A leucine in a surface loop of HybG, a hydrogenase expression factor from Clostridium, marked the spot where the heavy and light chains of an antibody Fv met on their target.

Target: MCLAVPGEVLKISDCRGVVKVGNLKREVFMHLVPEVKIGQYVLIHAGCAIEIIDEKAAKETLEILRKLSDD

Starting antibody: VH: EVKLQQSGAELARPGTSVKLSCKASGYTSTINYIQWIKQRPGQGLEWIGAVIIDVGIIRFSQKFKGKATLTADKSSSTAYMQLSSLSSEDSAVYFCARLDLFPDDSSMGFREYWGQGTSVTVSA VL: DIVMTQSQKFMSTSIGDRVSITCKASQNVNKWLAWYQQKPGQSPKLLIYSASNRHTGVPDRFIGSESGTDFTLTISNMQSEDLADYFCQQTYKYPRAFGAGTKLELK

Co-folded model of the target and the binder:
């Protein structure tokens, strides 16, 4: 099941943000978590940042997702 | 067109529970974010909480902790709110509202749709 | 929690007037503010999002503006169908609190 993926917020401009997912950058809507700060981690679903998450949890999830994509 | 269908009016006794539903249909948005709002007769709007149905993520006002429980069923695109230990303070109209975001259509960006409301009446 | 204050509970006006309804946030909400219209027995209707953007189908006589934590909904050339309750809502942080509302009435 394709779920939400974590990413680090690099830039915020208006209602959009740039998020780093692994070594890729993605533009997302910030409407659901507009209080987020640069350097925090968010879950991304359907082109939207949907939740602010802990850095440790984000890195653990990213490692799991990296291993699944190697299959 | 987006349509939010809320469950019918509830007449309940104090101390019991009711479960309200809000079914979303007829949309093209990529995110299914449903929020719940309370309005007592002749009074303003209170934000209760929200759910992102697709992933089951819940946001919640601490004022409603222990009173409202939010759940969702992804397969039917339905959000639920259970109100427990009902008292006269819970008599209100409860609205659901849906936020639609269109990441690949910059001309739209943002749409918001409201259900018709569900009346809950708590009487001894 | 962020508190939204609408200091005027009632406002009296006349058809054709310019009316301004105010809302003050207890802290900076970075333009994440919405305005709603509600008529008796109806669901709220979104008028303005992000402080100044009109929602689809909203007449251009509805104008949202901001200065710091002070937000204003202005209705130019007030029409009879504009008689309603008006609520602000901050959409910056959870819980997404509403103001207590302002009822617009005829003189």
């Amino acid at each position: 099941m394709c779920l939400a993926v974590p990413g680090e917020v690099l830039k915020i401009s208006d209602c959009r943000g740039v998020v780093k997912v692994g070594n890729l950058k993605r533009e997302v809507f910030m409407h659901l978590v507009p209080e987020v700060k640069i350097g925090q981690y968010v879950l991304i679903h359907a082109g939207c940042a949907i939740e602010i998450i802990d850095e440790k949890a984000a890195k653990e999830t990213l490692e799991i997702l990296r291993k699944l994509s190697d299959d | 067109e987006v349509k939010l269908q809320q469950s019918g009016a509830e007449l309940a006794r104090p101390g019991t529970s009711v479960k309200l539903s809000c079914k979303a249909s007829g949309y093209t948005s990529t995110i299914n974010y449903i929020q719940w709002i309370k309005q007592r007769p002749g009074q303003g709007l209170e934000w209760i909480g929200a759910v992102i149905i697709d992933v089951g993520i819940i946001r919640f006002s601490q004022k409603f902790k222990g009173k409202a429980t939010l759940t969702a069923d992804k397969s039917s695109s339905t959000a639920y709110m259970q109100l427990s230990s009902l008292s006269s303070e819970d008599s209100a109209v409860y609205f659901c509202a849906r936020l639609d975001l269109f990441p690949d259509d910059s001309s739209m960006g943002f749409r918001e749709y409201w259900g018709q409301g569900t009346s809950v009446t708590v009487s001894a | 929690d962020i508190v939204m204050t609408q200091s005027q509970k009632f406002m009296s006006t006349s058809i054709g007037d310019r009316v301004s309804i105010t809302c003050k946030a207890s802290q900076n909400v970075n333009k994440w503010l919405a305005w709603y219209q509600q008529k008796p027995g109806q669901s709220p209707k979104l008028l303005i999002y992000s402080a100044s953007n009109r929602h689809t189908g909203v007449p251009d006589r509805f104008i949202g503006s901001e200065s710091g934590t002070d937000f204003t909904l202005t209705i130019s050339n007030m029409q009879s169908e504009d008689l309603a309750d008006y609520f602000c809502q901050q959409t910056y942080k959870y819980p997404r609190a509403f103001g207590a509302g302002t009822k617009l009435e005829l003189k």

That leucine, L32, touched H:Y33, H:I52 and L:Y94. The prefixes H: and L: mark the heavy and light chains, each numbered sequentially, and target residues have no prefix. All structures and binding effects here were computed, so experiments might show something different. Each trial was compared with the parent sequence, the best design up to that point.

## Trial 1: H:T30S+H:I31V+H:I52V

H:T30 hydrogen-bonded to the A46 backbone, H:I31 touched C48, and H:I52 lay against L32 and I50. In this variant, predicted recognition of the target improved, and it became the parent sequence.

H:V31 still reached C48, but H:S30 and H:V52 made no lasting contact. The contacts did not explain the gain.

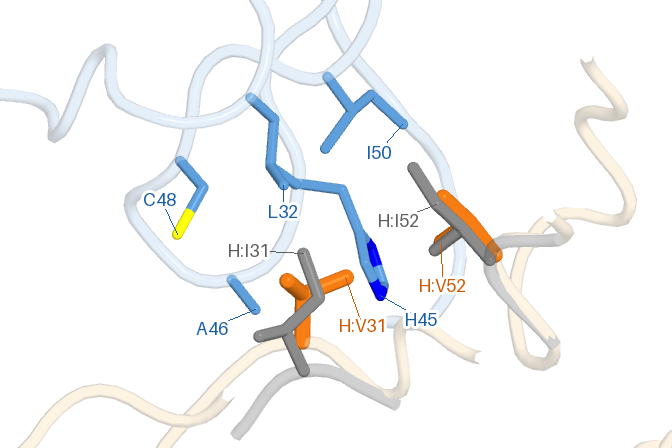
H:I31V and H:I52V near L32, C48 and I50, with old side chains gray, new ones orange and target residues blue. Each close-up shows one of several predicted models, with close polar atoms joined by dashes; the text counts only contacts that most of the models share.

## Trial 2: H:V52I+L:S50R

Neither H:V52 nor L:S50 had a steady hold on the target. The model indicated a stronger interface, and both swaps were carried forward.

The restored H:I52 touched I50, while L:R50 lay against D14 and C15 and formed a salt bridge with D14. Charge pairing and fuller nonpolar packing may both have helped.

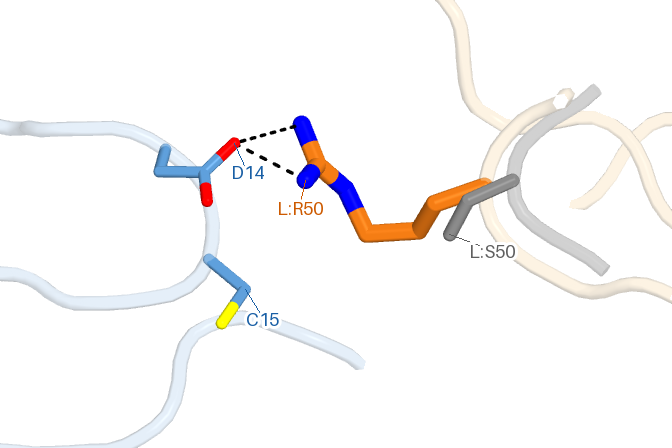
L:S50R beside D14 and C15.

## Trial 3: H:L101F+H:G109V+L:Y94M

H:L101 contacted F29, H31 and C48, H:G109 grazed F29, and L:Y94 rested on L32 and hydrogen-bonded to its backbone. The swaps had essentially no effect on predicted binding and were not kept.

H:F101 retained the leucine's partners, whereas H:V109 and L:M94 had no steady ones. New contacts elsewhere, including H:M108 with F29, perhaps offset the losses around L32.

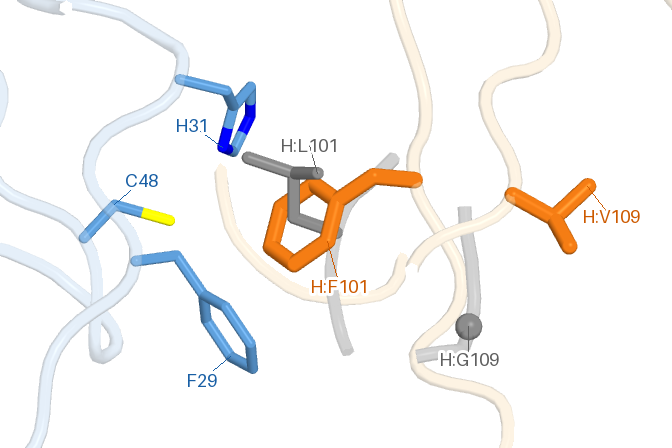
H:L101F and H:G109V with F29, H31 and C48.

## Trial 4: H:F102D+L:W32Y+L:R50S

H:F102 brushed F29, L:W32 spanned C15, H31 and P34, and L:R50 paired with D14. The variant was predicted to bind far worse than the parent sequence, which was retained.

The smaller L:Y32 missed H31, and L:S50 lost the salt bridge, while H:D102 still brushed F29. The light-chain losses seemed the likelier cause, though no swap was tested alone.

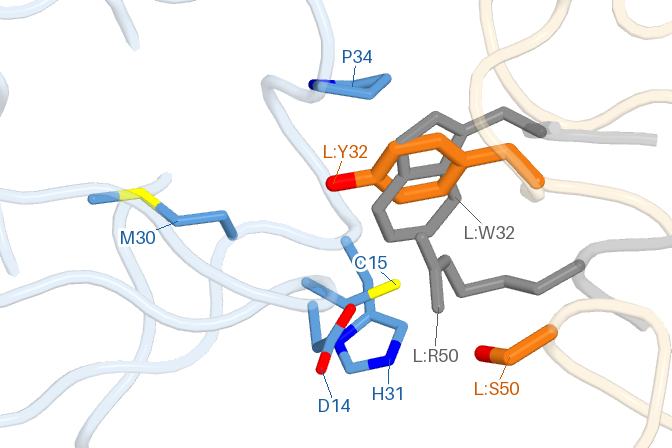
L:W32Y and L:R50S near D14, C15, H31 and P34.

## Trial 5: H:D54R+H:L101S+L:R96Q

H:D54 touched H45, H:L101 sat against F29, H31 and C48, and L:R96 hydrogen-bonded to the H31 backbone. Predicted recognition was far poorer, and the swaps were dropped.

The variant could not be placed reliably on the target, so its contacts were unknown. Losing a nonpolar side chain while changing charges at the interface may have been too disruptive.

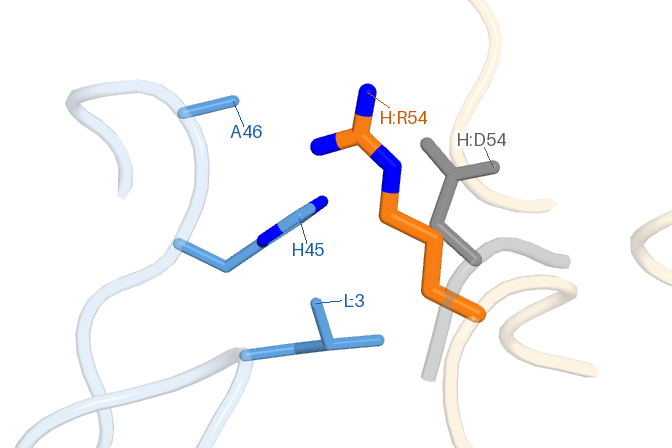
H:D54R laid onto the pose of the parent sequence, near H45 and A46.

## Trial 6: H:I52F+L:Y92W

H:I52 contacted I50, and L:Y92 lay over P34 and E35. According to the model, the pair weakened the interface, so the parent sequence stood.

H:F52 reached L32 as well as I50, and L:W92 kept the tyrosine's partners, but L:R50 no longer nestled against D14. The bulkier rings possibly shifted the fit.

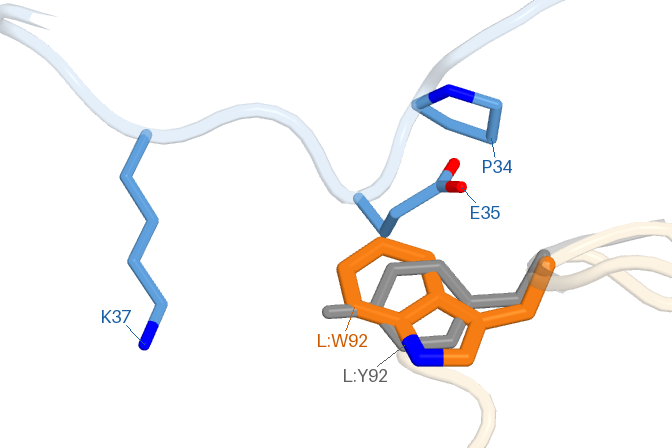
L:Y92W with P34, E35 and K37.

## Trial 7: H:D54L+L:R96D

H:D54 rested against H45, and L:R96 bonded to the H31 backbone. The swaps greatly weakened predicted binding and were discarded.

No dependable bound structure emerged. Aspartate cannot donate a hydrogen bond to a backbone carbonyl as arginine can, which offered one explanation, although H:D54L may also have contributed.

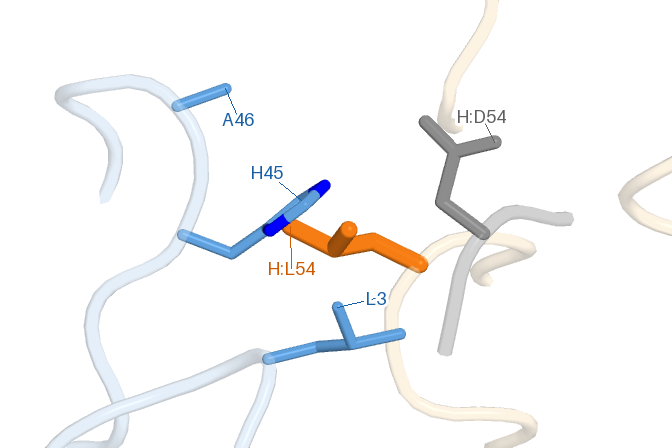
H:D54L overlaid on the pose of the parent sequence, beside H45 and A46.

## Trial 8: H:D100T+L:R50S

H:D100 had no stable target contact, while L:R50 touched C15 and formed the D14 salt bridge. Relative to the parent sequence, the variant was expected to bind worse, and it was set aside.

H:T100 found no partner, L:S50 only skimmed C15, and H:P103 lost F29. As in trial 4, removing the arginine accompanied a decline, suggesting that the salt bridge mattered.

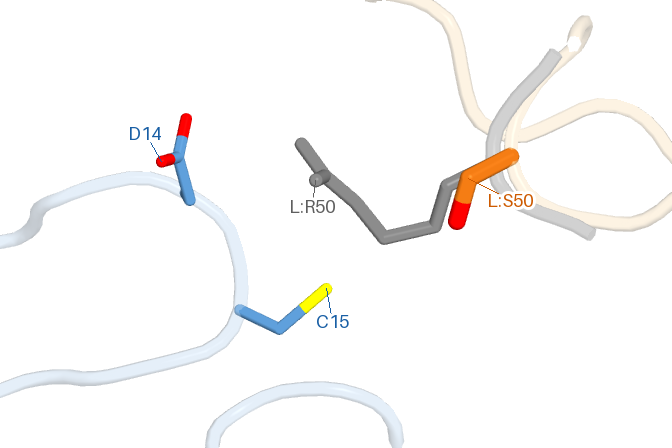
L:R50S next to D14 and C15.

## Trial 9: H:D54I+H:G109T+L:R96I

H:D54 met H45, H:G109 lightly touched F29, and L:R96 held the H31 backbone. Computed recognition was much poorer, and nothing was carried forward.

The binding geometry was uncertain. Isoleucine could supply neither the aspartate's charge nor the arginine's hydrogen bond, but these positions had again changed together, so their effects could not be separated.

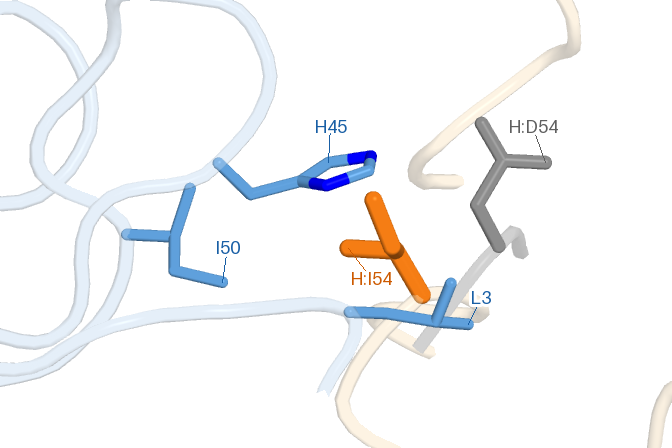
H:D54I superimposed on the pose of the parent sequence, near H45 and I50.

## Trial 10: H:R59S+L:R96K

Both arginines hydrogen-bonded to target backbone, H:R59 at I50 and L:R96 at H31. The modelled interface was weaker, and the parent sequence remained.

H:S59 lost steady contact, and L:K96 merely grazed H31, L32 and P34. Lysine preserved the charge but not the bond, which probably depended on arginine's longer reach and branched tip.

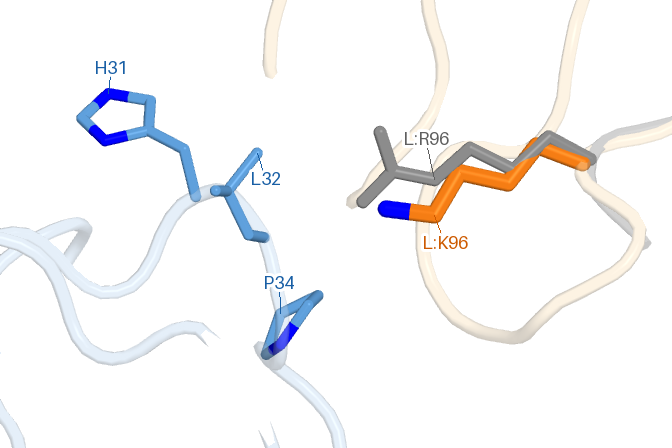
L:R96K with H31, L32 and P34.

## Trial 11: H:I34V+L:H55Y

Neither H:I34 nor L:H55 consistently touched the target. The swaps improved predicted binding, and the variant became the parent sequence.

The new residues made no steady contact either. However, H:I52 and H:L101 gained L32 and H:P103 gained C48, while H:V31 lost L32 and H:F110 lost H31. The benefit was presumably indirect, through the seating of the binding loops.

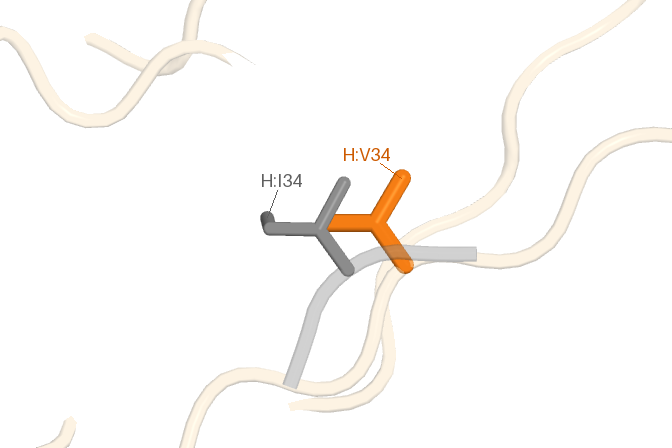
H:I34V, with no target residue close enough to be drawn.

## Trial 12: H:I57V+H:F102P+H:D105K

H:I57 touched I50 and E51, H:F102 skimmed F29, and the H:D105 backbone hydrogen-bonded to R16. This variant was predicted to bind worse than the parent sequence and was not adopted.

H:K105 kept the backbone bond, but H:V57 lost I50, H:L101 lost L32, and H:P103 lost F29 and G47. A shorter side chain and a loop constrained by the new proline could both have loosened the packing.

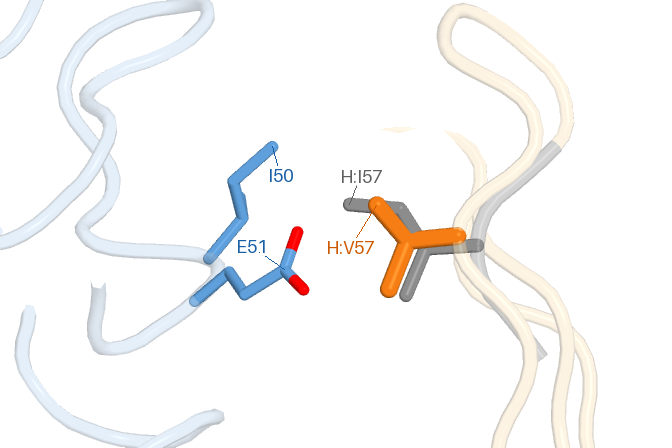
H:I57V beside I50 and E51.

## Trial 13: H:F102L+L:Y92D

H:F102 made glancing contact with F29, while L:Y92 covered P34 and E35 and by now hydrogen-bonded to K37. Predicted recognition fell sharply, and both swaps were left behind.

No trustworthy pose was obtained. Plausibly, L:D92 gave up the ring's packing on P34 and brought a negative charge too near E35.

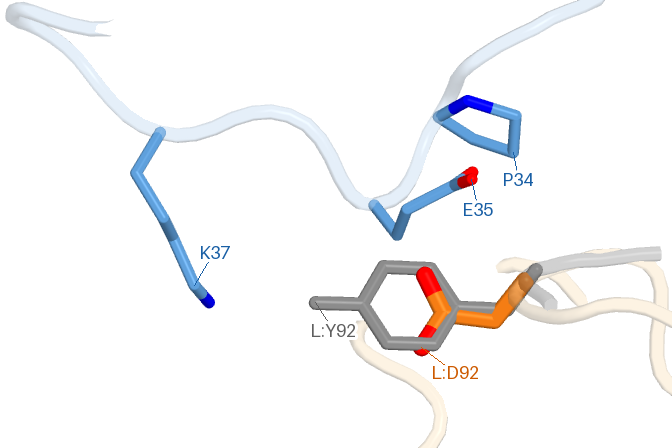
L:Y92D near P34, E35 and K37.

## Trial 14: H:I53L+H:R59Y+H:F102D

H:I53 had no regular target partner, H:R59 bonded to the I50 backbone, and H:F102 brushed F29. The modelled interface was about as strong as before, so the parent sequence stayed.

H:Y59 made the same backbone bond, and the other new residues remained peripheral. The bond appeared to matter more than the charge here. Tolerance of H:F102D also pointed toward the light-chain swaps as the problem in trial 4.

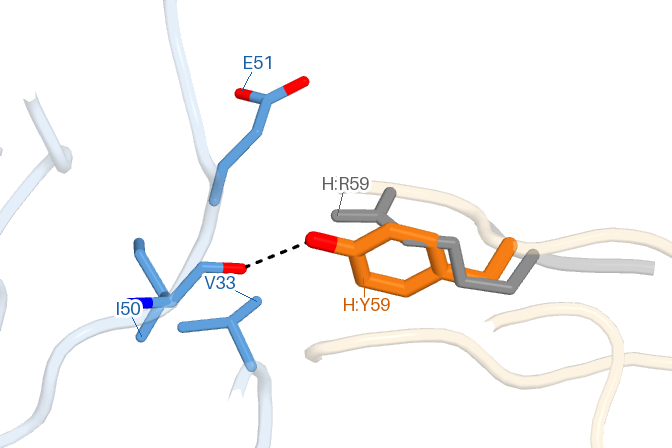
H:R59Y with V33, I50 and E51.

## Trial 15: H:R59K+H:P103M+L:Y92N

H:R59 held the I50 backbone, and L:Y92 engaged P34, E35 and K37. H:P103 fitted against F29, G47 and C48, its backbone bonding to R16. The swaps severely weakened predicted binding and were rejected.

The complex was too uncertain to reveal new contacts. Loss of proline's rigidity may have mattered, as may removal of the L:Y92 ring, a change shared with trial 13.

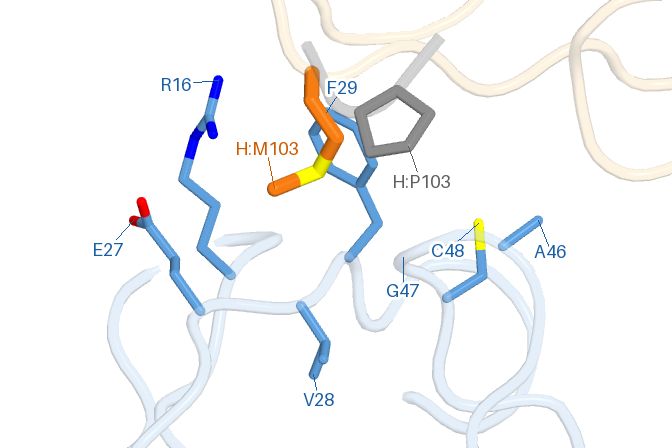
H:P103M among R16, F29, G47 and C48.

## The design and its target

The best design overall came from trial 11 and was predicted to bind far better than the start. It carried H:T30S+H:I31V+H:I34V+L:S50R+L:H55Y.

Final sequence: VH: EVKLQQSGAELARPGTSVKLSCKASGYTSSVNYVQWIKQRPGQGLEWIGAVIIDVGIIRFSQKFKGKATLTADKSSSTAYMQLSSLSSEDSAVYFCARLDLFPDDSSMGFREYWGQGTSVTVSA VL: DIVMTQSQKFMSTSIGDRVSITCKASQNVNKWLAWYQQKPGQSPKLLIYRASNRYTGVPDRFIGSESGTDFTLTISNMQSEDLADYFCQQTYKYPRAFGAGTKLELK

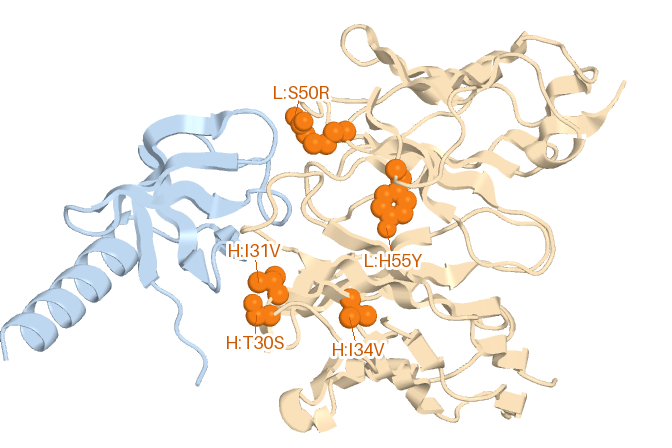
The whole final complex, with the target pale blue, the binder pale orange and side chains that differ from the start as orange spheres.

The predictions favored moderately sized nonpolar side chains over F29, L32, C48 and I50, supplied by H:V31, H:I52, H:I57, H:L101 and H:P103. They favored aromatic rings along the H31 to E35 loop, particularly L:W32 and L:Y92, and a positive L:R50 opposite D14. Target backbone was best met by long hydrogen-bond donors: arginine at L:96, and arginine or tyrosine at H:59.

Because swaps always came in groups, the cautions remained inferences. The predictions argued against removing the D14 salt bridge, replacing L:R96 even with lysine, putting small polar residues at L:92, or enlarging H:I52 and L:Y92 together.